# Reading a minibinder interface, one substitution at a time

The target is a CatB-related O-acetyltransferase from Clostridium, possibly just one domain of it, and the binder is a 63-residue miniprotein. All structures and outcomes here are computed, with no affinity measured.

Target sequence: MIIGNDVWIGRRTTILSGVNIGNGVSIGANSVIAKDIPNYAIVAGNPAKIIRYKFDTETINKLLEISWWDWELEDLRRIVPILQSGNVKALIDYYNKNIK

Starting design: DEFKEIFEILIPLFYYHSSIIAKVLGRPDAFDKEGIALKYFKHKGITYLLIDDNGEFSLERLN

Here is the predicted structure of the unmutated complex.
Amino acid sequence: MIIGNDVWIGRRTTILSGVNIGNGVSIGANSVIAKDIPNYAIVAGNPAKIIRYKFDTETINKLLEISWWDWELEDLRRIVPILQSGNVKALIDYYNKNIK
Amino acid sequence: DEFKEIFEILIPLFYYHSSIIAKVLGRPDAFDKEGIALKYFKHKGITYLLIDDNGEFSLERLN
């Protein structure tokens, strides 16, 4: 079992042995996870199924590339409002100006 | 101290994710604080687990 970065797991959720959870995944409460979950999926239910993805494929690939969770703590603190807004363009602009 | 800084960064992000799930599922009980919710976060080789135990946050370093 590998659990990725920036993963949120709702209350009373069961993850079966050997399942891999991608980066940026959110799991609804009371779910049973029996299969691998792709990056940035939102899943729920028993058995869990994908409700939707958080972003389109191009955006997900960019987020995985920039790996914001590895940035210096100073930068992480500064981008909290950007992350809370879901404004991926602002996050990418920050990356290009301050990280790249 | 990095532990404290990580803790302070993760709490607002936890609430944001919690609200997204509640909205997507359309269920008021998604705001229910009963039971334990978790956030995995990895930073420079260290795995952190943010624990929401009935509205009380704590942070554990797993490695």

The binder's first helix lies across the target's helical residues L73, R77 and V80, then continues over target W8. A binder loop runs past target R11 and R12, and the following strand pairs with the target's backbone between D6 and I9. This design is our first baseline.

## S18A

Binder S18, in the first helix, rests against target W8. Would alanine change how strongly the binder holds the target?

Result: Yes, it is predicted to bind more strongly, and S18A enters the baseline. A18 still touches W8, and binder L13 gains contact with target W68. Alanine favors helices and puts no hydroxyl against the aromatic ring, either of which may help.

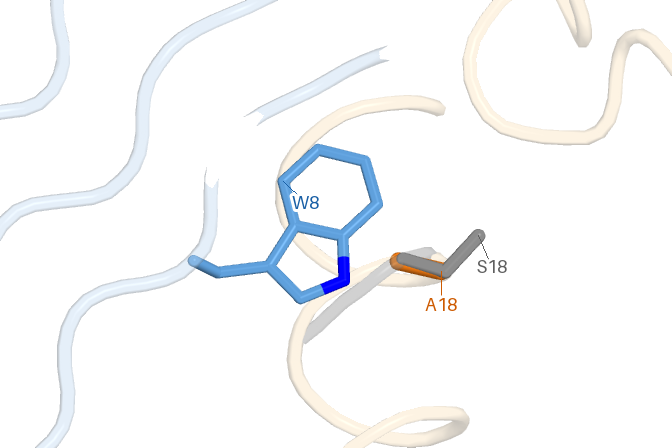
S18A beside target W8, with the old side chain gray, the new one orange and target residues blue. Each close-up shows one of several predicted models, with close polar atoms joined by dashes; the text counts only contacts that most of the models share.

## A37N

Binder A37, in the first strand, sits against target R11. Is asparagine expected to increase affinity?

Result: No change is expected, so alanine stays. N37 reaches target W8 and hydrogen-bonds to R11's backbone, but binder D52 loses its salt bridge and hydrogen bond to R11. The gains and losses may cancel.

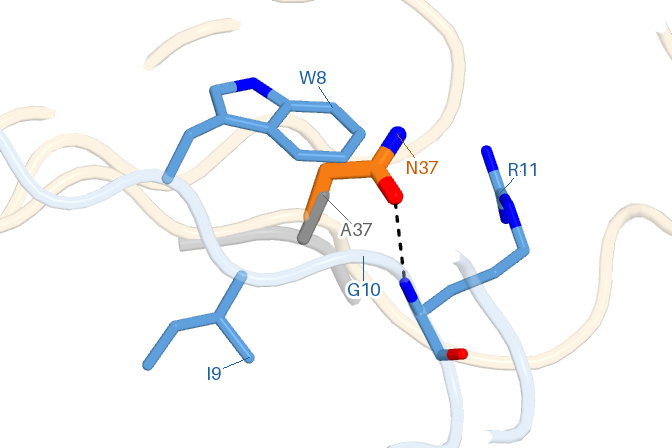
A37N with target W8, I9, G10 and R11.

## F31P

Binder F31 is a loop residue with no consistent target contact. Would a proline variant outcompete the baseline?

Result: Plausibly yes, according to the prediction, and F31P is carried forward. P31 makes no lasting contact either, but its neighbors gain some: binder D29 meets target G28, while binder A30 and K33 engage target R11. Proline restricts the backbone and may hold the loop in a useful shape.

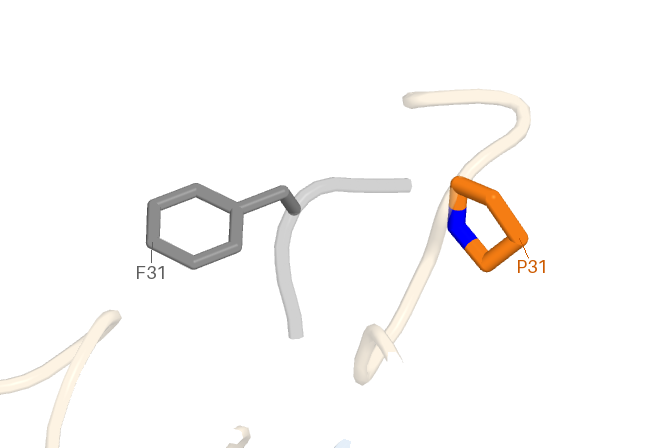
F31P, with the old binder overlaid on the new pose and no target residue near enough to draw.

## L38Y

Binder L38 pairs with target I9 through backbone hydrogen bonding. Is tyrosine an upgrade?

Result: No, it is a predicted sidegrade, and leucine stays. Y38 keeps the pairing and adds packing against target I9, apparently to little benefit.

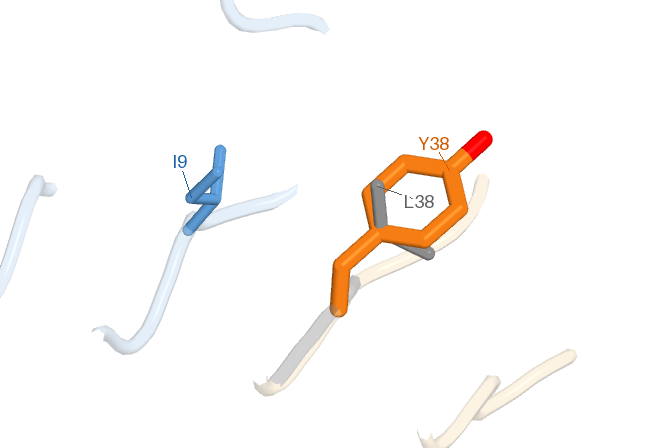
L38Y next to target I9.

## A37D

Back at binder A37, which leans on target R11, would aspartate make any difference to binding?

Result: Yes, modelled binding is weaker, so it is dropped. D37 forms a salt bridge with R11 and touches target W8, yet binder I21 and D29 lose contact with target G28. Since the similarly sized asparagine was tolerated, the cost may lie in shielding a charge from water.

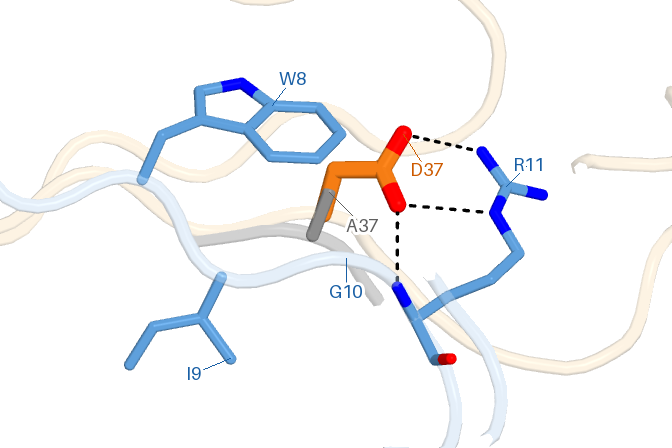
A37D with target W8, I9, G10 and R11.

## H43Y

Binder H43, in the first strand, hydrogen-bonds to the backbone of target W69 and touches D70 and L73. Should tyrosine raise affinity?

Result: No change is expected, and histidine remains. Y43 bonds instead to the backbone of target W71 and L73 and lies against L73 and L76, which looks like an even trade.

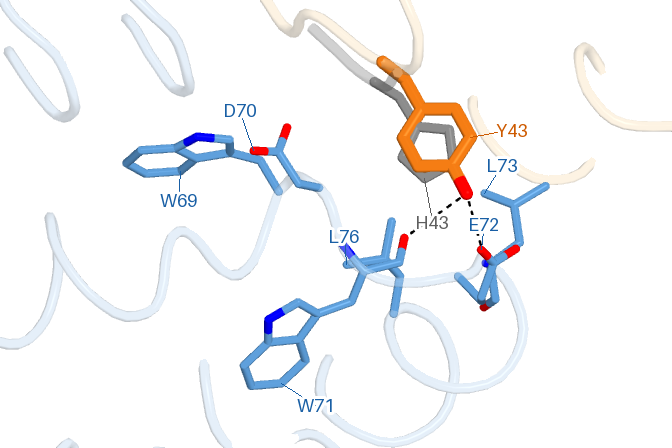
H43Y among target W69, D70, W71, L73 and L76.

## I9Y

Binder I9, in the first helix, nestles against target L76, R77 and V80. Would a tyrosine variant beat the baseline to the target?

Result: No, it is predicted to lose and is set aside. Y9 keeps L76 and V80 but gives up R77, and binder L13 loses target W68. The long ring may fit less well between the helices than compact isoleucine.

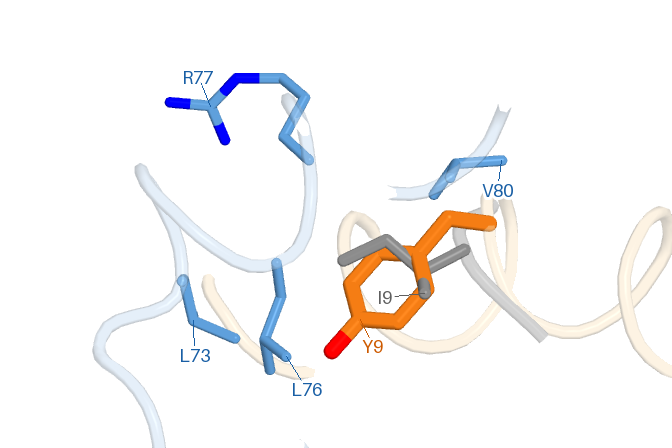
Binder I9Y facing target L73, L76, R77 and V80.

## F14Y

Binder F14, also in that helix, lies against target W8. Is tyrosine an upgrade here?

Result: No, the prediction makes it a sidegrade, so phenylalanine stays. Y14 keeps the W8 contact, and its hydroxyl finds no target partner. The shared ring probably does the work.

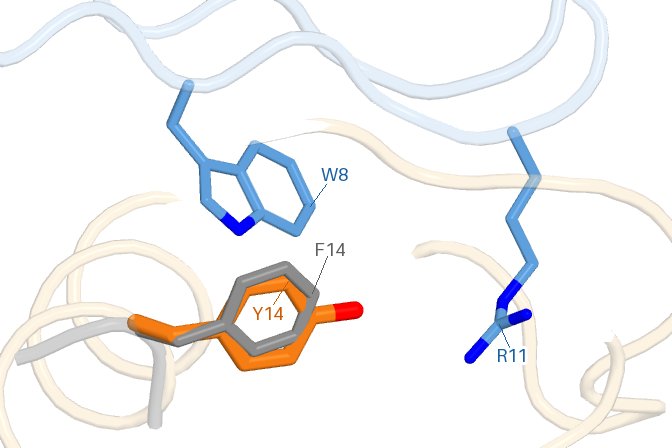
F14Y with target W8 and R11.

## A37E

Glutamate offers a longer reach from binder A37, whose methyl group touches target R11. Would binding differ from the baseline's?

Result: Yes, it is predicted to weaken, and alanine stays. E37 contacts target W8 and G10 and makes a salt bridge with R11, but binder I21 and D29 again lose target G28, and binder H17 loses its bond to target S26. Both acids appear to cost more than their salt bridge repays.

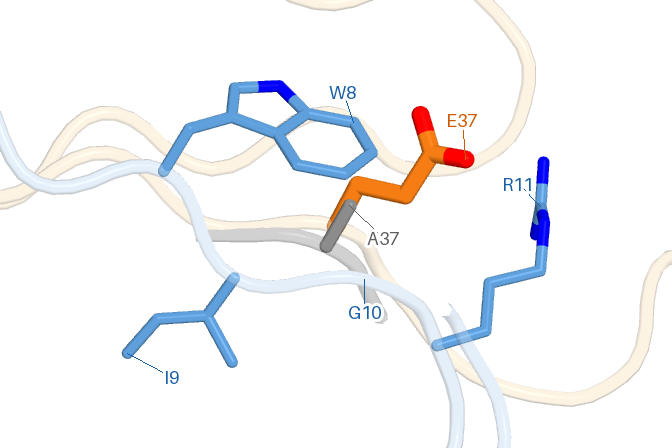
A37E with target W8, I9, G10 and R11.

## K39Y

Binder K39, in the pairing strand, forms a salt bridge with target D6. Is tyrosine expected to increase affinity?

Result: Yes, an increase is expected, and K39Y joins the baseline. Y39 hydrogen-bonds to D6 and lies along target D6, V7 and W8, while binder F14 gains a backbone hydrogen bond to W8. Tyrosine probably helps by keeping a polar link while covering more surface.

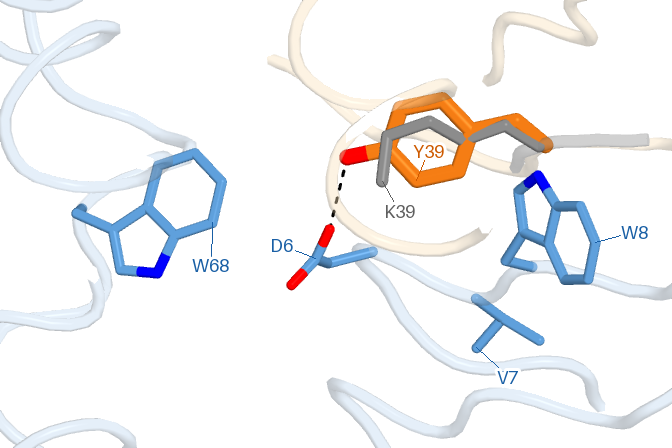
K39Y with target D6, V7, W8 and W68.

## L38Q

Binder L38 holds target I9 through its backbone. Would a glutamine variant outcompete the baseline?

Result: Plausibly not; they are modelled as evenly matched, and leucine is kept. Q38 preserves the pairing, which seems not to need a hydrophobic side chain.

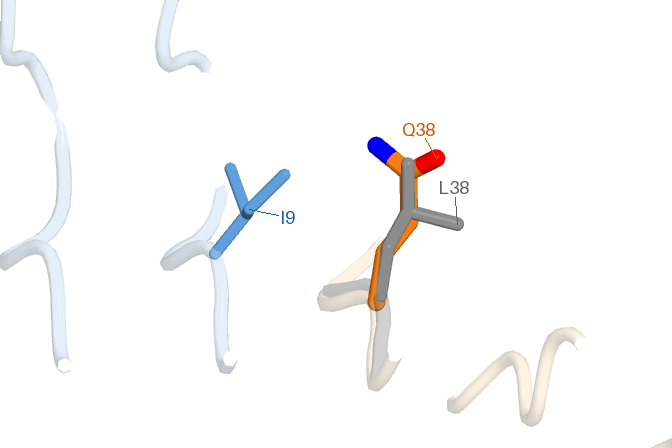
L38Q next to target I9.

## K42R

Binder K42, further along the strand, hydrogen-bonds to target N5 and the backbone of I3, and also rests on N5. Is arginine an upgrade?

Result: No, it is a computed sidegrade, so lysine stays. R42 keeps the hydrogen bonds but loses the packing. Either long, positive side chain seems to serve.

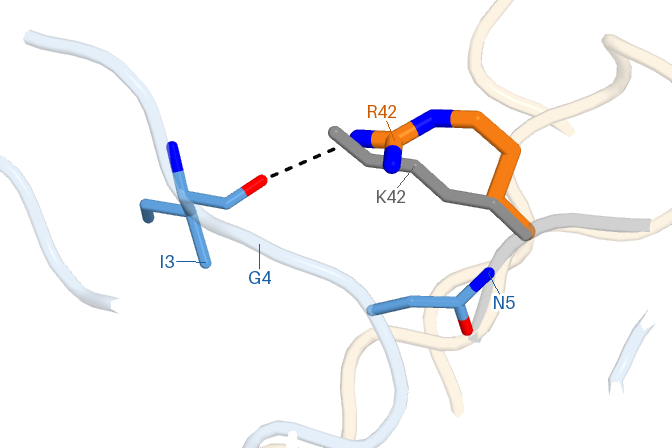
K42R beside target I3, G4 and N5.

## H17W

Binder H17, in the first helix, hydrogen-bonds to target D6, S26 and K54 and touches D6 and W8. Would tryptophan alter binding?

Result: No, predicted binding is essentially the same, and histidine remains. W17 keeps the D6 bond and lies against W8 and K54, while binder I20 loses target I42 and K54. The larger ring's packing may just offset the lost contacts.

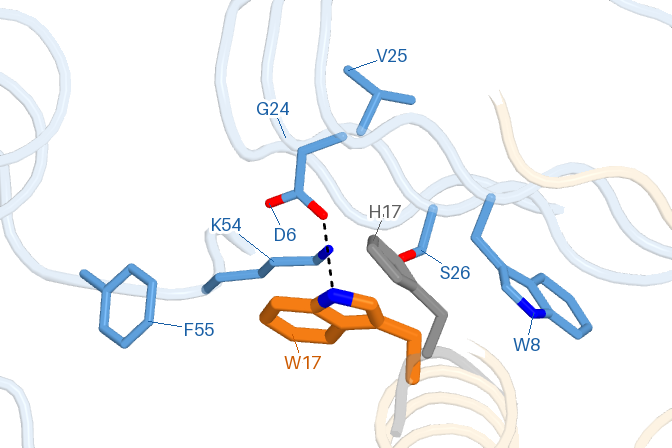
H17W among target D6, W8, S26 and K54.

## I36D

Binder I36, in the first strand, only grazes target G10, R11 and R12. Is aspartate expected to improve affinity?

Result: No change is expected, so isoleucine stays. D36 remains peripheral and forms no salt bridge with either arginine. Being near an opposite charge is apparently not enough.

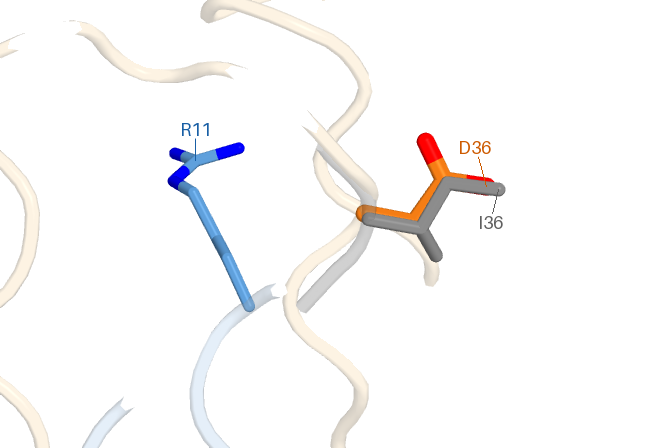
I36D near target R11.

## L38F

Binder L38, the backbone partner of target I9, now becomes phenylalanine. Would this variant outcompete the baseline?

Result: Plausibly not; the prediction has them level, and leucine stays. F38 keeps the pairing, as tyrosine and glutamine did, suggesting that the backbone is what matters here.

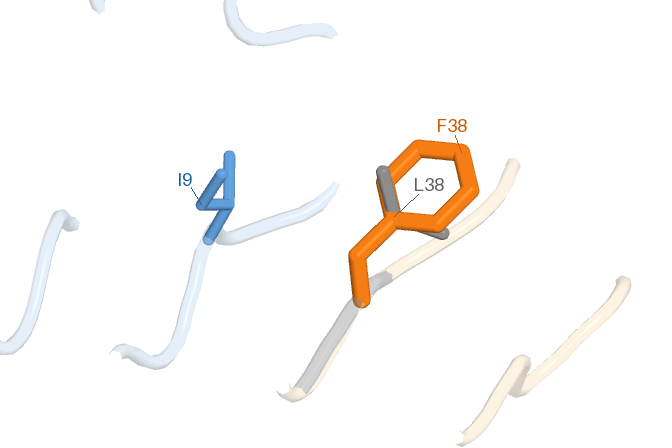
L38F next to target I9.

## G35Y

Binder G35, in the loop before the strand, makes a backbone hydrogen bond to target R11. Is tyrosine an upgrade?

Result: No, it is a predicted downgrade, and glycine stays. Y35 rests on R11 but loses that bond, and binder P12 and F14 lose their backbone bonds to target Q84 and W8. The loop may need glycine's flexibility or small size.

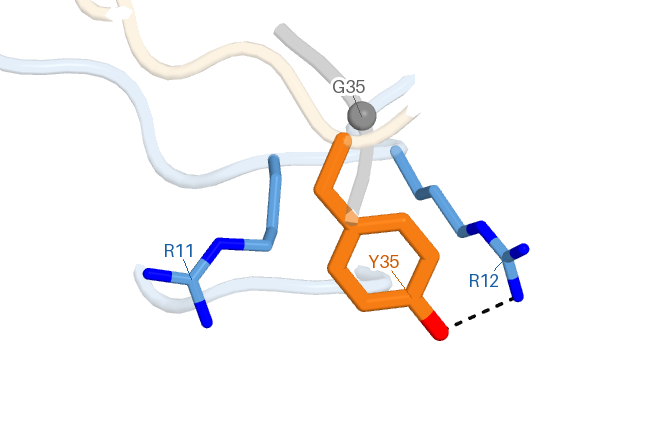
G35Y with target R11 and R12.

## E34T

Binder E34, in the same loop, bonds to target R12 through its backbone. Would threonine make the binder hold on any differently?

Result: No, modelled binding is about the same, so glutamate remains. T34 adds a side-chain hydrogen bond to R12, but binder D32 loses its salt bridge there, possibly evening things out.

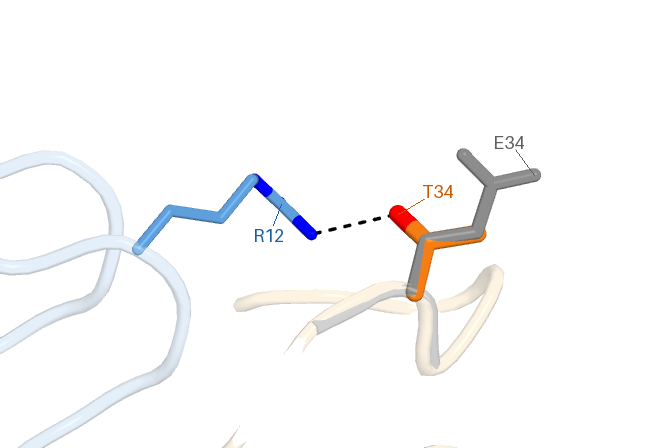
E34T beside target R12.

## G55K

Binder G55, in a later loop, just brushes target R11. Should lysine increase affinity?

Result: No change is expected, and glycine is kept. K55 finds no stable partner, and binder K33 loses its contacts with R11. The contacts do not explain why that loss goes unpenalized.

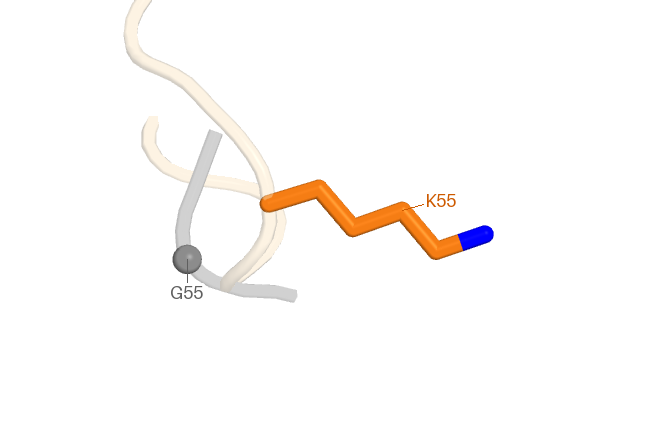
G55K, with no target residue near enough to draw.

## L13F

Binder L13, in the first helix, sits against target W68 and L83. Would a phenylalanine variant outcompete the baseline?

Result: Plausibly not; they look evenly matched in the prediction, so leucine stays. F13 also reaches target V80, while binder P12 loses its backbone bond to target Q84. This hydrophobic patch seems to accept either side chain.

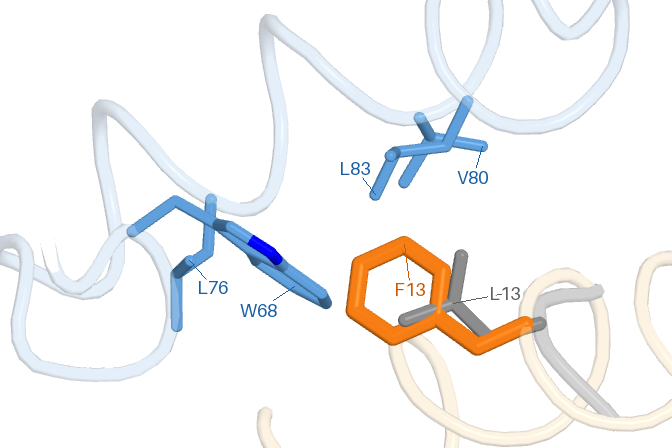
L13F among target W68, L76, V80 and L83.

## What this target wants from a binder

The best design combines S18A, F31P and K39Y. Its interface is modelled with confidence, and it is predicted to bind far better than the starting design.

Final design: DEFKEIFEILIPLFYYHASIIAKVLGRPDAPDKEGIALYYFKHKGITYLLIDDNGEFSLERLN

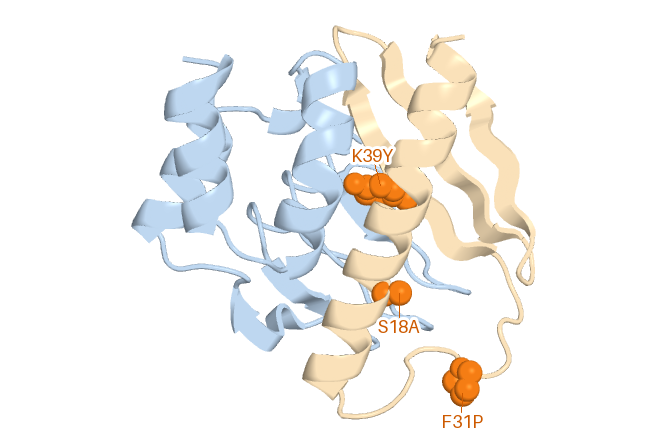
The final complex, with the target pale blue, the binder pale orange and the changed side chains as orange spheres.

Around target W8, the predictions favor a small nonpolar residue at binder position 18, an aromatic ring at 14, and tyrosine at 39, where it also bonds to target D6. Against the target's helices, they favor isoleucine over tyrosine at binder 9 and accept leucine or phenylalanine at 13.

Binder positions 38 and 40 anchor the strand through backbone pairing, and 38 tolerates varied side chains. Binder 17, 42 and 43 supply hydrogen bonds, with no predicted gain from the larger residues tried.

Near target R11, the predictions favor proline at binder 31, glycine at 35 and a small, uncharged residue at 37. They argue against tyrosine at 35 and against either acid at 37, however inviting a salt bridge with that arginine looks.